# Designing a minibinder against TusD

The target is the bacterial sulfurtransferase complex subunit TusD.

Target sequence: MRLTILVQCPPQAYSDSLNALNFSAAALKRGHSIDKVFFYGDGVYTAGAQTAAAQDDKSVSELWQNFIEENSIDALVCISSATQRGIIDDERFSRTNTNNMTCLPCYRIAGLGELIDAYQQGHRLIQFH

Starting binder: SLSEDEKELIKIGKEILAENGARVTARQPAPGFVVVEFVSKNSKASKEFGEKALKYAEKAMEIAEKN

Here is the predicted structure of the unmutated complex.
């Protein structure tokens, strides 16, 4: 199957987010492909660099980062959700506003058009709330 | 009357709910498009969740392909 994974649960909902990660890992192990992992709503906090640094060694944000990097996953962060939560994707964070957090470089900020494309290609959608 | 595949899907969904506190549903909003949705509050994580949730999704896709 070609899967698109949608994650709305925040990293603070540790078990919910870890369940989404464990599903994704199991899918790759079974030979399925993951086209995209899309974080939206409170899920965008998963991609924040400050969130990853503030948690312990086994934080789910760090586990997601490792999974994405090791498997070259196309990991997306919803632009409207990120903007509302002060998550930005470049170095301007340190120069323009100290209340914002930087999106980890393994993530890209994107609009909901990416989900429309997945829908039109007949991908299988797996949602975690 | 439910098919054997549908009975298995319901069984897996009940196991996920009982073991992890996560409710799972499968929908087909359009031909060729299947959505599997996990909803939980204060769920329990387990290594077994990944494989079991994947079996649910695979079974749901099999059922949709037969219809």
């Amino acid at each position: 199957m070609r899967l698109t994974i949608l994650v709305q649960c925040p990293p603070q909902a540790y078990s919910d987010s870890l369940n989404a990660l464990n599903f994704s890992a199991a899918a790759l192990k079974r030979g399925h492909s993951i086209d995209k992992v899309f974080f939206y709503g409170d899920g965008v906090y998963t991609a924040g660099a400050q969130t990853a640094a503030a948690q312990d060694d086994k934080s789910v944000s760090e586990l997601w980062q490792n999974f994405i990097e090791e498997n070259s996953i196309d990991a997306l962060v919803c632009i409207s959700s990120a903007t509302q939560r002060g998550i930005i994707d470049d170095e301007r964070f340190s120069r323009t506003n100290t209340n914002n957090m930087t999106c980890l470089p393994c993530y890209r900020i994107a609009g909901l058009g990416e989900l429309i494309d997945a829908y039109q290609q007949g991908h299988r959608l797996i949602q975690f709330h | 009357s439910l098919s054997e595949d549908e009975k298995e899907l319901i069984k897996i969904g009940k196991e996920i709910l009982a073991e992890n506190g996560a409710r799972v549903t499968a929908r087909q909003p359009a031909p060729g498009f299947v959505v599997v949705e996990f909803v939980s509050k204060n769920s329990k994580a387990s290594k077994e969740f990944g494989e079991k949730a994947l079996k649910y999704a695979e079974k749901a896709m099999e059922i949709a392909e037969k219809n």

All structures and outcomes here come from computation and have not been tested experimentally.

## V34S/A45L/A53I

In the starting binder, strand residue V34 grazes target R124 and L125, loop residue A45 rests on target S15 and L18, and helix residue A53 meets target F23. The predicted consequence of V34S/A45L/A53I is a large loss in complex formation. S34 makes backbone hydrogen bonds and I53 reaches target F128, but L45 keeps only L18 and neighbouring loop hydrogen bonds disappear. Leucine may crowd that loop, though no swap is isolated.

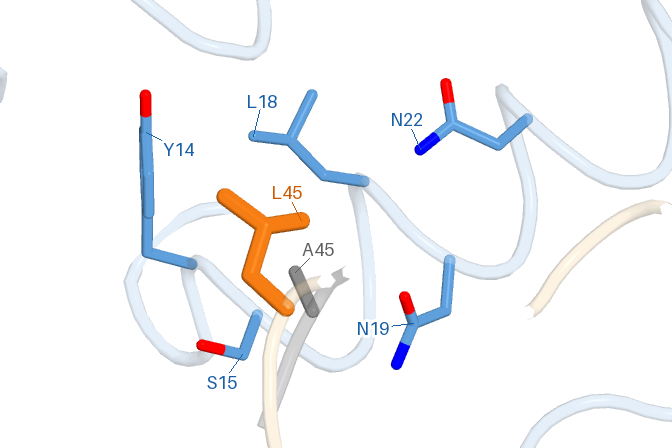
A45L beside target S15, L18 and N19, with the old side chain gray, the new one orange and target residues blue. In every panel, a dashed line is a polar contact in that particular model; the description keeps to bonds found in a majority of the models.

## K47Y

K47, on the binder's second helix, only brushes target N22. With tyrosine here, the modelled hold is far looser. The binder docks differently, with Y47 against target F23, I126 and F128. An exposed ring may compete for this hydrophobic patch.

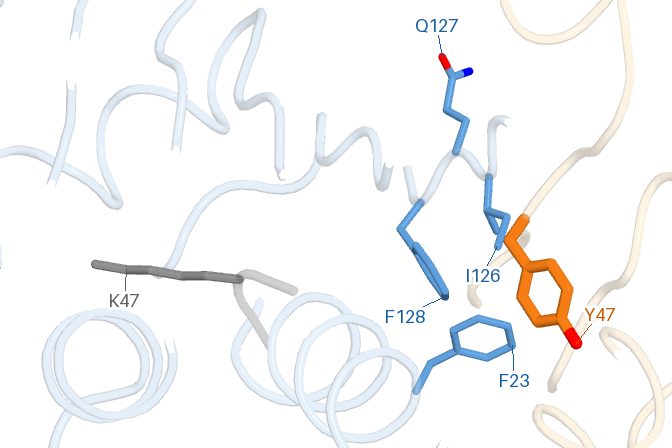
K47Y with target F23, I126 and F128, the old binder laid onto the new pose.

## V39L/K44R/E51L

Binder V39 lies against target H129, while K44 skims target S15 and N19, and E51 skims A26, K29 and R30. Computationally, this candidate binds much worse than the starting design. No reliable pose emerges, leaving the cause unclear.

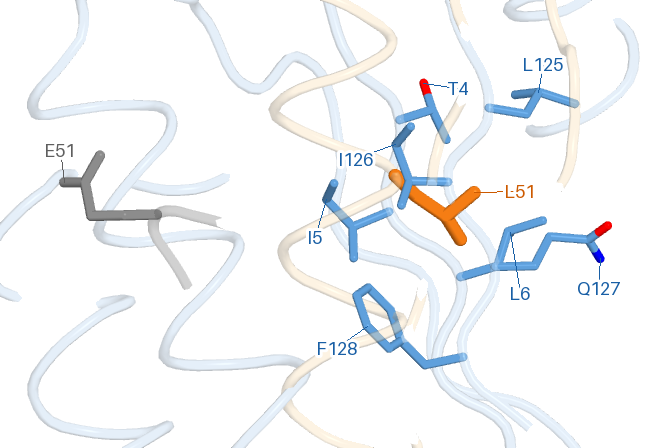
E51L with target L125 to F128, the candidate laid onto the earlier pose.

## E51A/E58D/M61L

All three swaps sit on the binder's second helix. E51 is peripheral, E58 forms a salt bridge with target R30 and a hydrogen bond with H32, and M61 contacts target M1 and R124. The prediction flags this candidate as much looser, with no trustworthy placement. The shorter aspartate may miss glutamate's partners, but the other swaps could also matter.

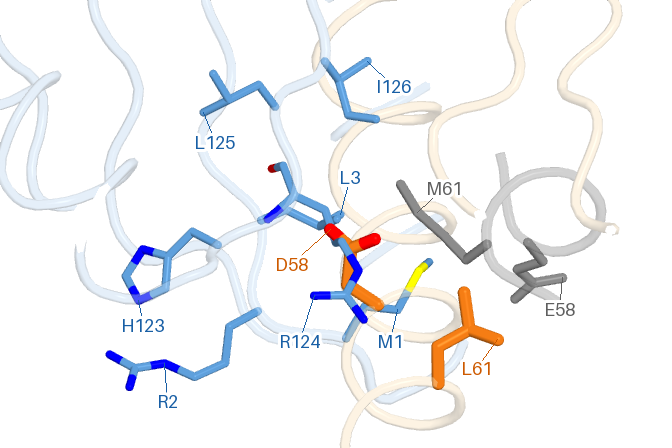
M61L and E58D with target M1, H123 and R124, the candidate laid onto the earlier pose.

## F49M

The binder's F49 ring sits against target N19 and F128. Set against the starting design, F49M has far inferior predicted binding. Its position on the target becomes uncertain, suggesting that flexible methionine cannot replace a flat, hydrophobic ring here.

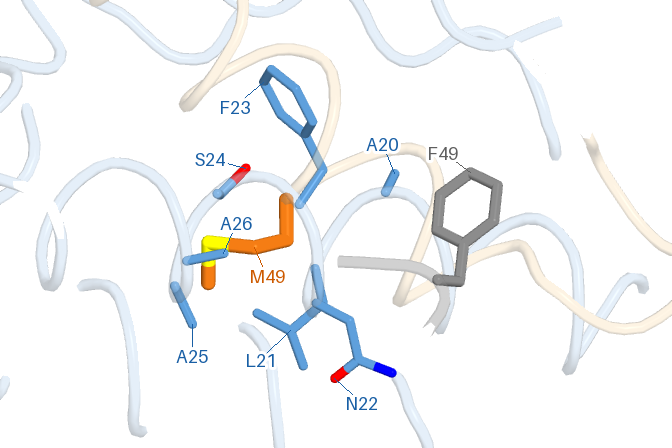
F49M with target N22 and F23, the candidate laid onto the earlier pose.

## F33Y/S46D/L54M

Binder F33 touches target Y119, the S46 backbone hydrogen-bonds to target N22, and L54 nestles among target F23, A26, A27, R30 and H32. Upon these swaps, the complex is expected to form much less readily. No dependable pose appears. Methionine might fit leucine's hollow poorly, though both loop changes cloud that reading.

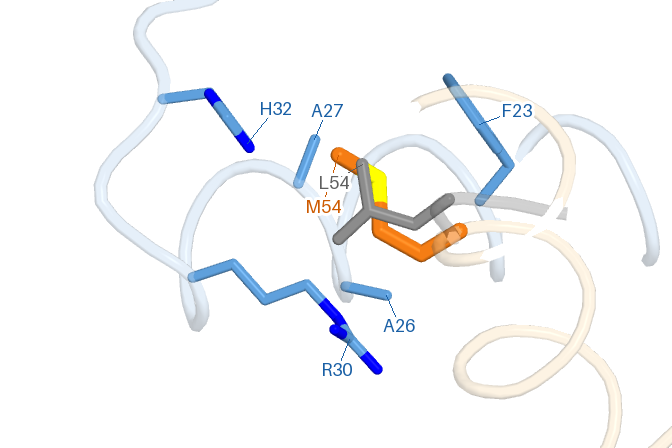
L54M among target F23, A26, A27, R30 and H32.

## S40P/F49Y/E58F

Binder S40 hydrogen-bonds to target D16, F49 covers target N19 and F128, and E58 pairs with target R30. The computed result is a large loss, without a convincing complex. Each swap is suspect: proline removes a hydrogen-bond donor, tyrosine adds a hydroxyl to a packed ring, and phenylalanine erases a charge.

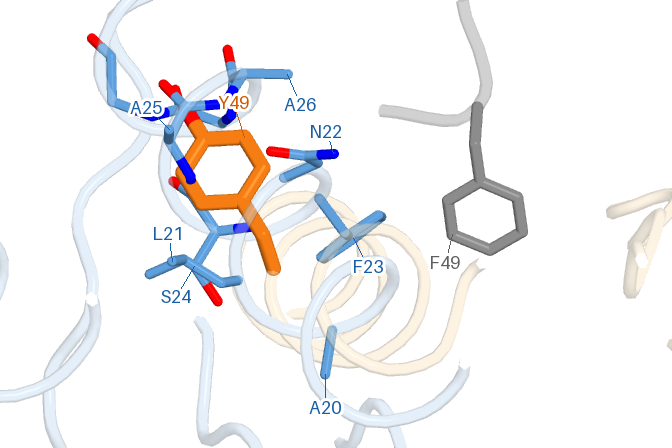
F49Y with target N22, F23 and A26, the candidate laid onto the earlier pose.

## V35Q/G50A/E58Y

Binder V35 leans on target L125 and Q127, G50 lies just off target N22, F23 and A26, and E58 supplies the salt bridge. The predicted grip becomes far weaker, and docking is unresolved. A more polar strand, a crowded helix or the missing charge could each contribute.

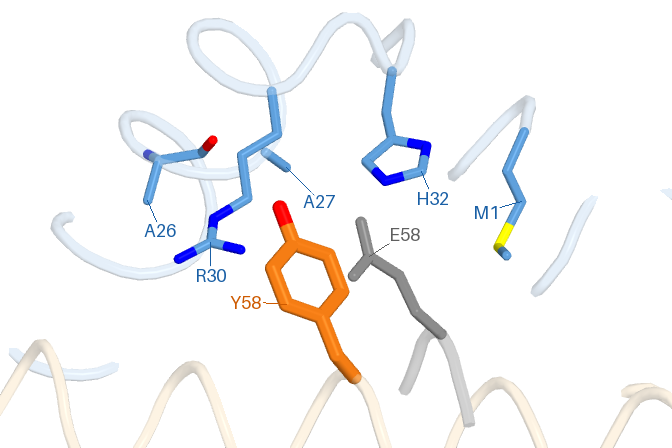
E58Y near target R30 and H32.

## F33Y/V34F/F38R

Binder F33 meets target Y119, and V34 hardly engages. F38 packs against target I126 and F128 while its backbone pairs with Q127 and H129. In the model, this candidate compares very unfavorably with the starting design and finds no clear pose. Charged arginine on a hydrophobic patch is a plausible, unproven culprit.

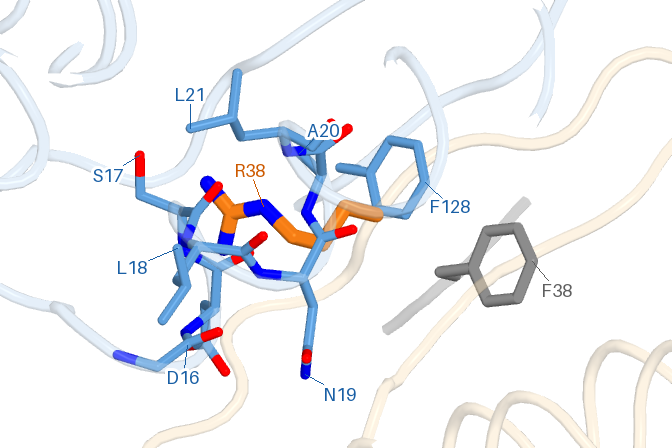
F38R with target D16, N19 and F128, the candidate laid onto the earlier pose.

## L54S

This swap changes only the binder leucine cradled by target F23, A26, A27, R30 and H32. Predicted binding comes out far looser, with no credible placement. Small, polar serine probably leaves that hollow unfilled.

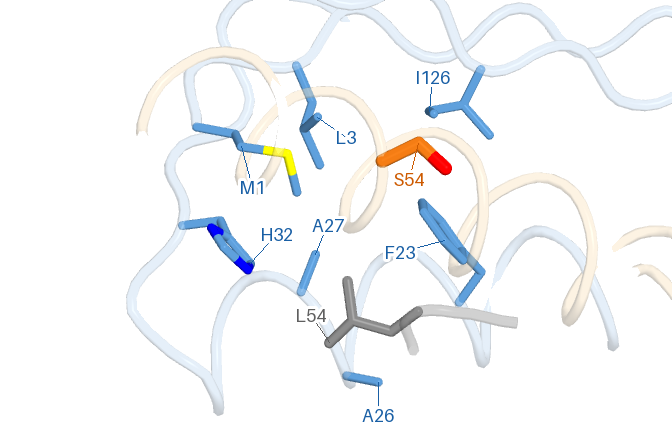
L54S with target F23, A26, A27 and H32, the candidate laid onto the earlier pose.

## V35I

Binder V35 contacts L125 and Q127 on the target's last strand. Against the starting design, V35I shows superior predicted binding and becomes the best design so far. I35 packs only on L125, so the contacts alone do not explain the gain. Isoleucine may help by adding hydrophobic surface while keeping the branched shape that strands favor.

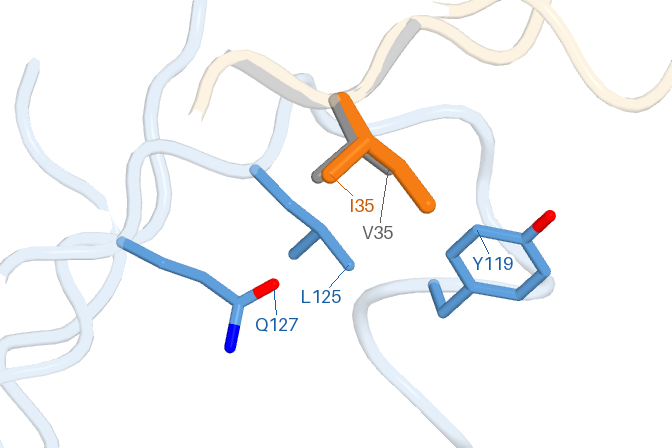
V35I beside target Y119, L125 and Q127.

## K47E

In the best design so far, binder K47 has no lasting target contact. With K47E, the complex is predicted to form about as readily, and the swap is not kept. E47 merely brushes target N22. This position seems to accept either charge, in contrast to the tyrosine tried earlier.

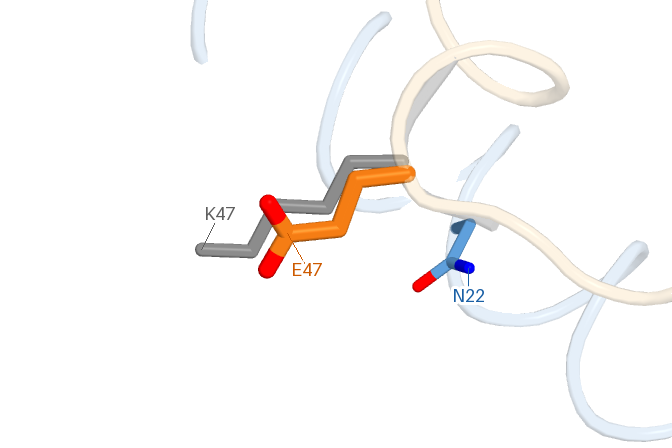
K47E near target N22.

## F33Y/F38L/L54F

Binder F33 touches target Y119 and G122, F38 covers target I126 and F128, and L54 fills its hollow. Together, the swaps bring a large predicted loss. Y33 contacts Y119 and L125, and F54 keeps leucine's partners, but L38 loses I126 and the backbone bond to H129. Binder F49 also leaves target F128, so weakened central packing may be responsible.

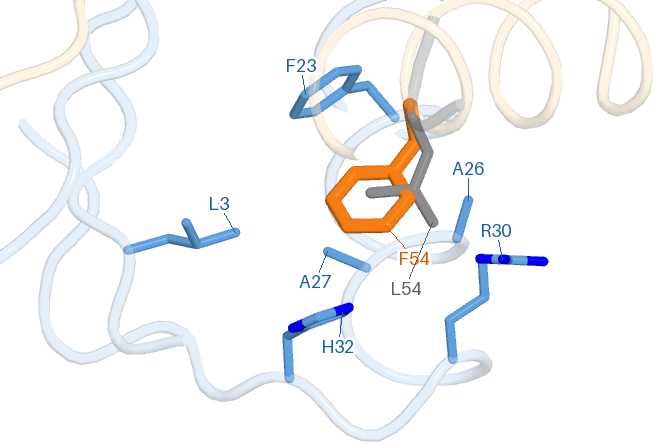
L54F among target F23, A26, A27, R30 and H32.

## I35F/E37Y/E58Y

Binder I35 rests on target L125, E37 contacts target Q127 and hydrogen-bonds to H129, and E58 engages target R30 and H32. The modelled hold is far looser, and no pose is convincing. Three rings may crowd the interface while removing useful carboxylates, but their effects cannot be separated.

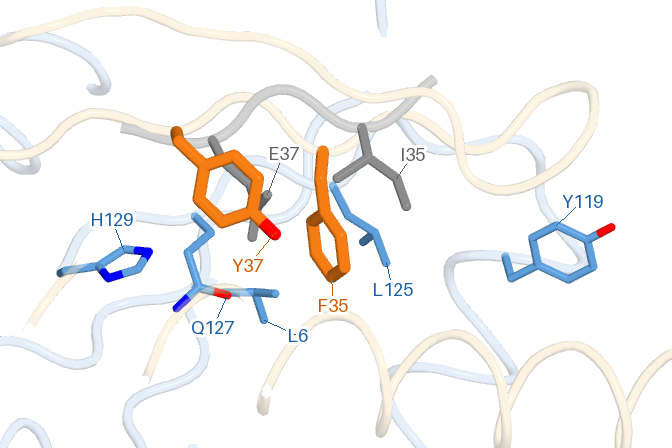
I35F and E37Y along target L125, Q127 and H129.

## N20F/A22F/A57V

Binder N20, on the first helix, and A22, on the first strand, make no consistent target contact, while A57 touches target F23. Computationally, this candidate binds better and becomes the best design so far, with I35 retained.

F22 now lies against target D16 and N19, and V57 spans target M1, F23 and I126. F20 still has no regular target partner. Fuller packing at binder positions 22 and 57 is a likely explanation, though no swap can take individual credit.

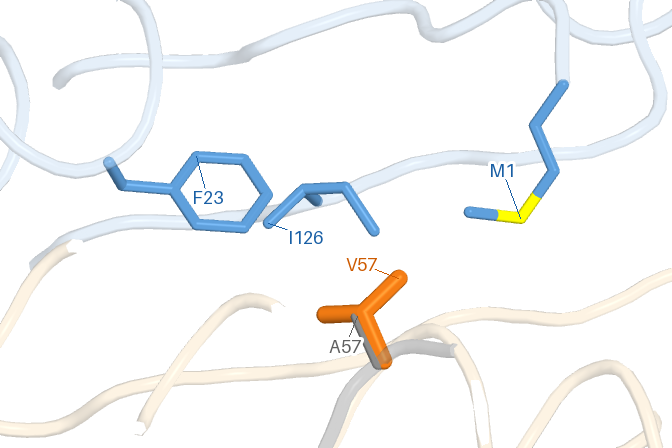
A57V beside target M1, F23 and I126.

## F22T/A45L/G50D

Binder F22 covers target D16 and N19, A45 meets target S15 and L18, and G50 sits close to the target helix. The prediction marks this candidate as much looser than the best design so far. L45 keeps both partners and D50 touches target N22, but T22 loses contact and binder V34 drops its backbone bond to target H123. Losing the ring or forcing a charge between helices may be costly.

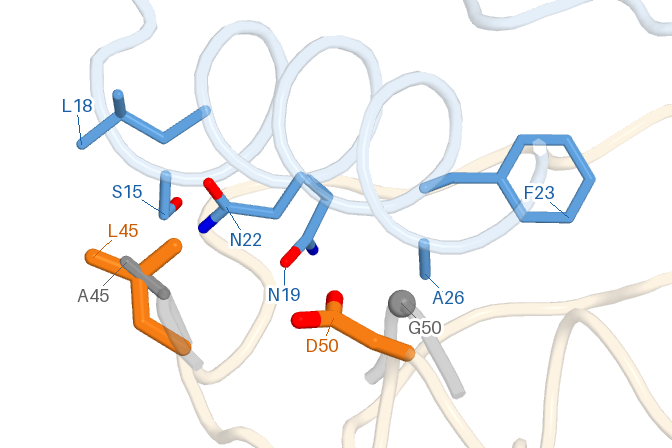
A45L and G50D with target S15, L18, N22 and F23.

## F22K/S40K/A45T

Binder F22 and S40 both contact target D16, with A45 nearby on target S15 and L18. Against the best design so far, predicted binding is far inferior, and no secure pose forms. Lysines might seem to suit an aspartate, but they probably cannot reproduce the ring's packing and serine's short hydrogen bond.

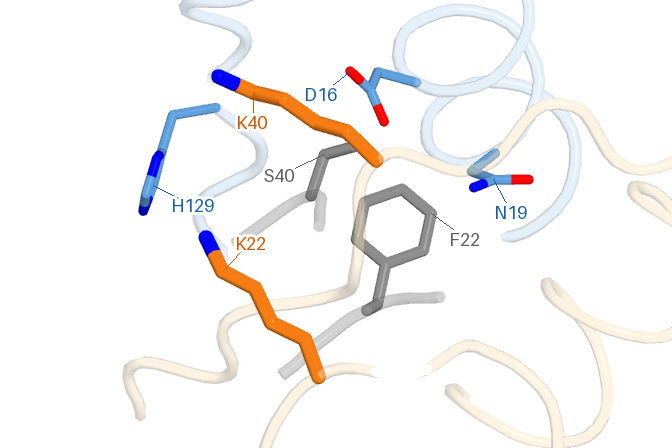
S40K and F22K near target D16, N19 and H129.

## F33H

Binder loop residue F33 now packs against target Y119, Q120 and H123. Upon F33H, the complex is expected to form about as readily, and F33 stays. H33 contacts Y119 and H123 and hydrogen-bonds to Y119, which may offset its lower hydrophobicity.

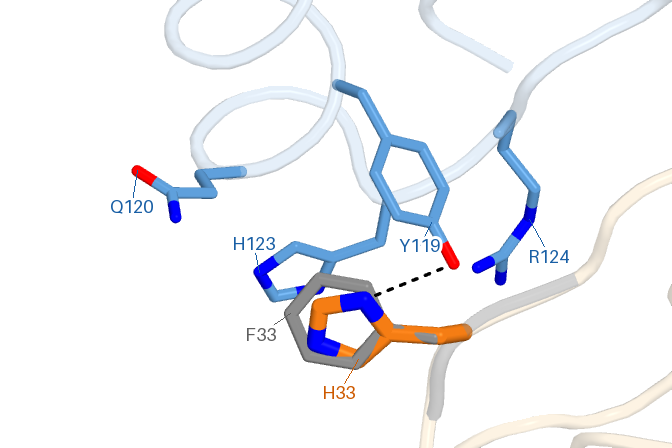
F33H beside target Y119, Q120 and H123.

## What TusD wants from a binder

The best design overall carries N20F/A22F/V35I/A57V. It has a confidently modelled interface and far better predicted binding than the start.

Final binder: SLSEDEKELIKIGKEILAEFGFRVTARQPAPGFVIVEFVSKNSKASKEFGEKALKYVEKAMEIAEKN

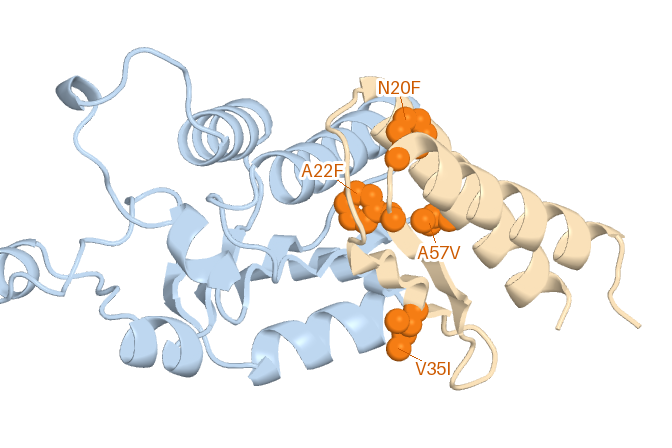
The final complex, with the target pale blue, the binder pale orange and changed side chains as orange spheres.

The predictions favor a binder strand, residues 34 to 38, whose backbone pairs with target H123, L125, Q127 and H129. Isoleucine beats valine at binder position 35. Phenylalanines at 38 and 49 cover target F128, while L54, A53 and V57 gather around target F23. Single swaps support keeping the ring at 49 and a sizeable hydrophobic side chain at 54.

Around that core, the favored binder keeps E58 for target R30 and H32, E37 for H129, and S40 for D16, with F22 nearby and small residues at 45 and 50. These preferences are less certain because they rest on combined swaps.

Binder position 33 tolerates phenylalanine or histidine, and 47 tolerates lysine or glutamate. The predictions argue against tyrosine at 47, against shrinking or charging the hydrophobic core, and against giving up the salt bridge to target R30.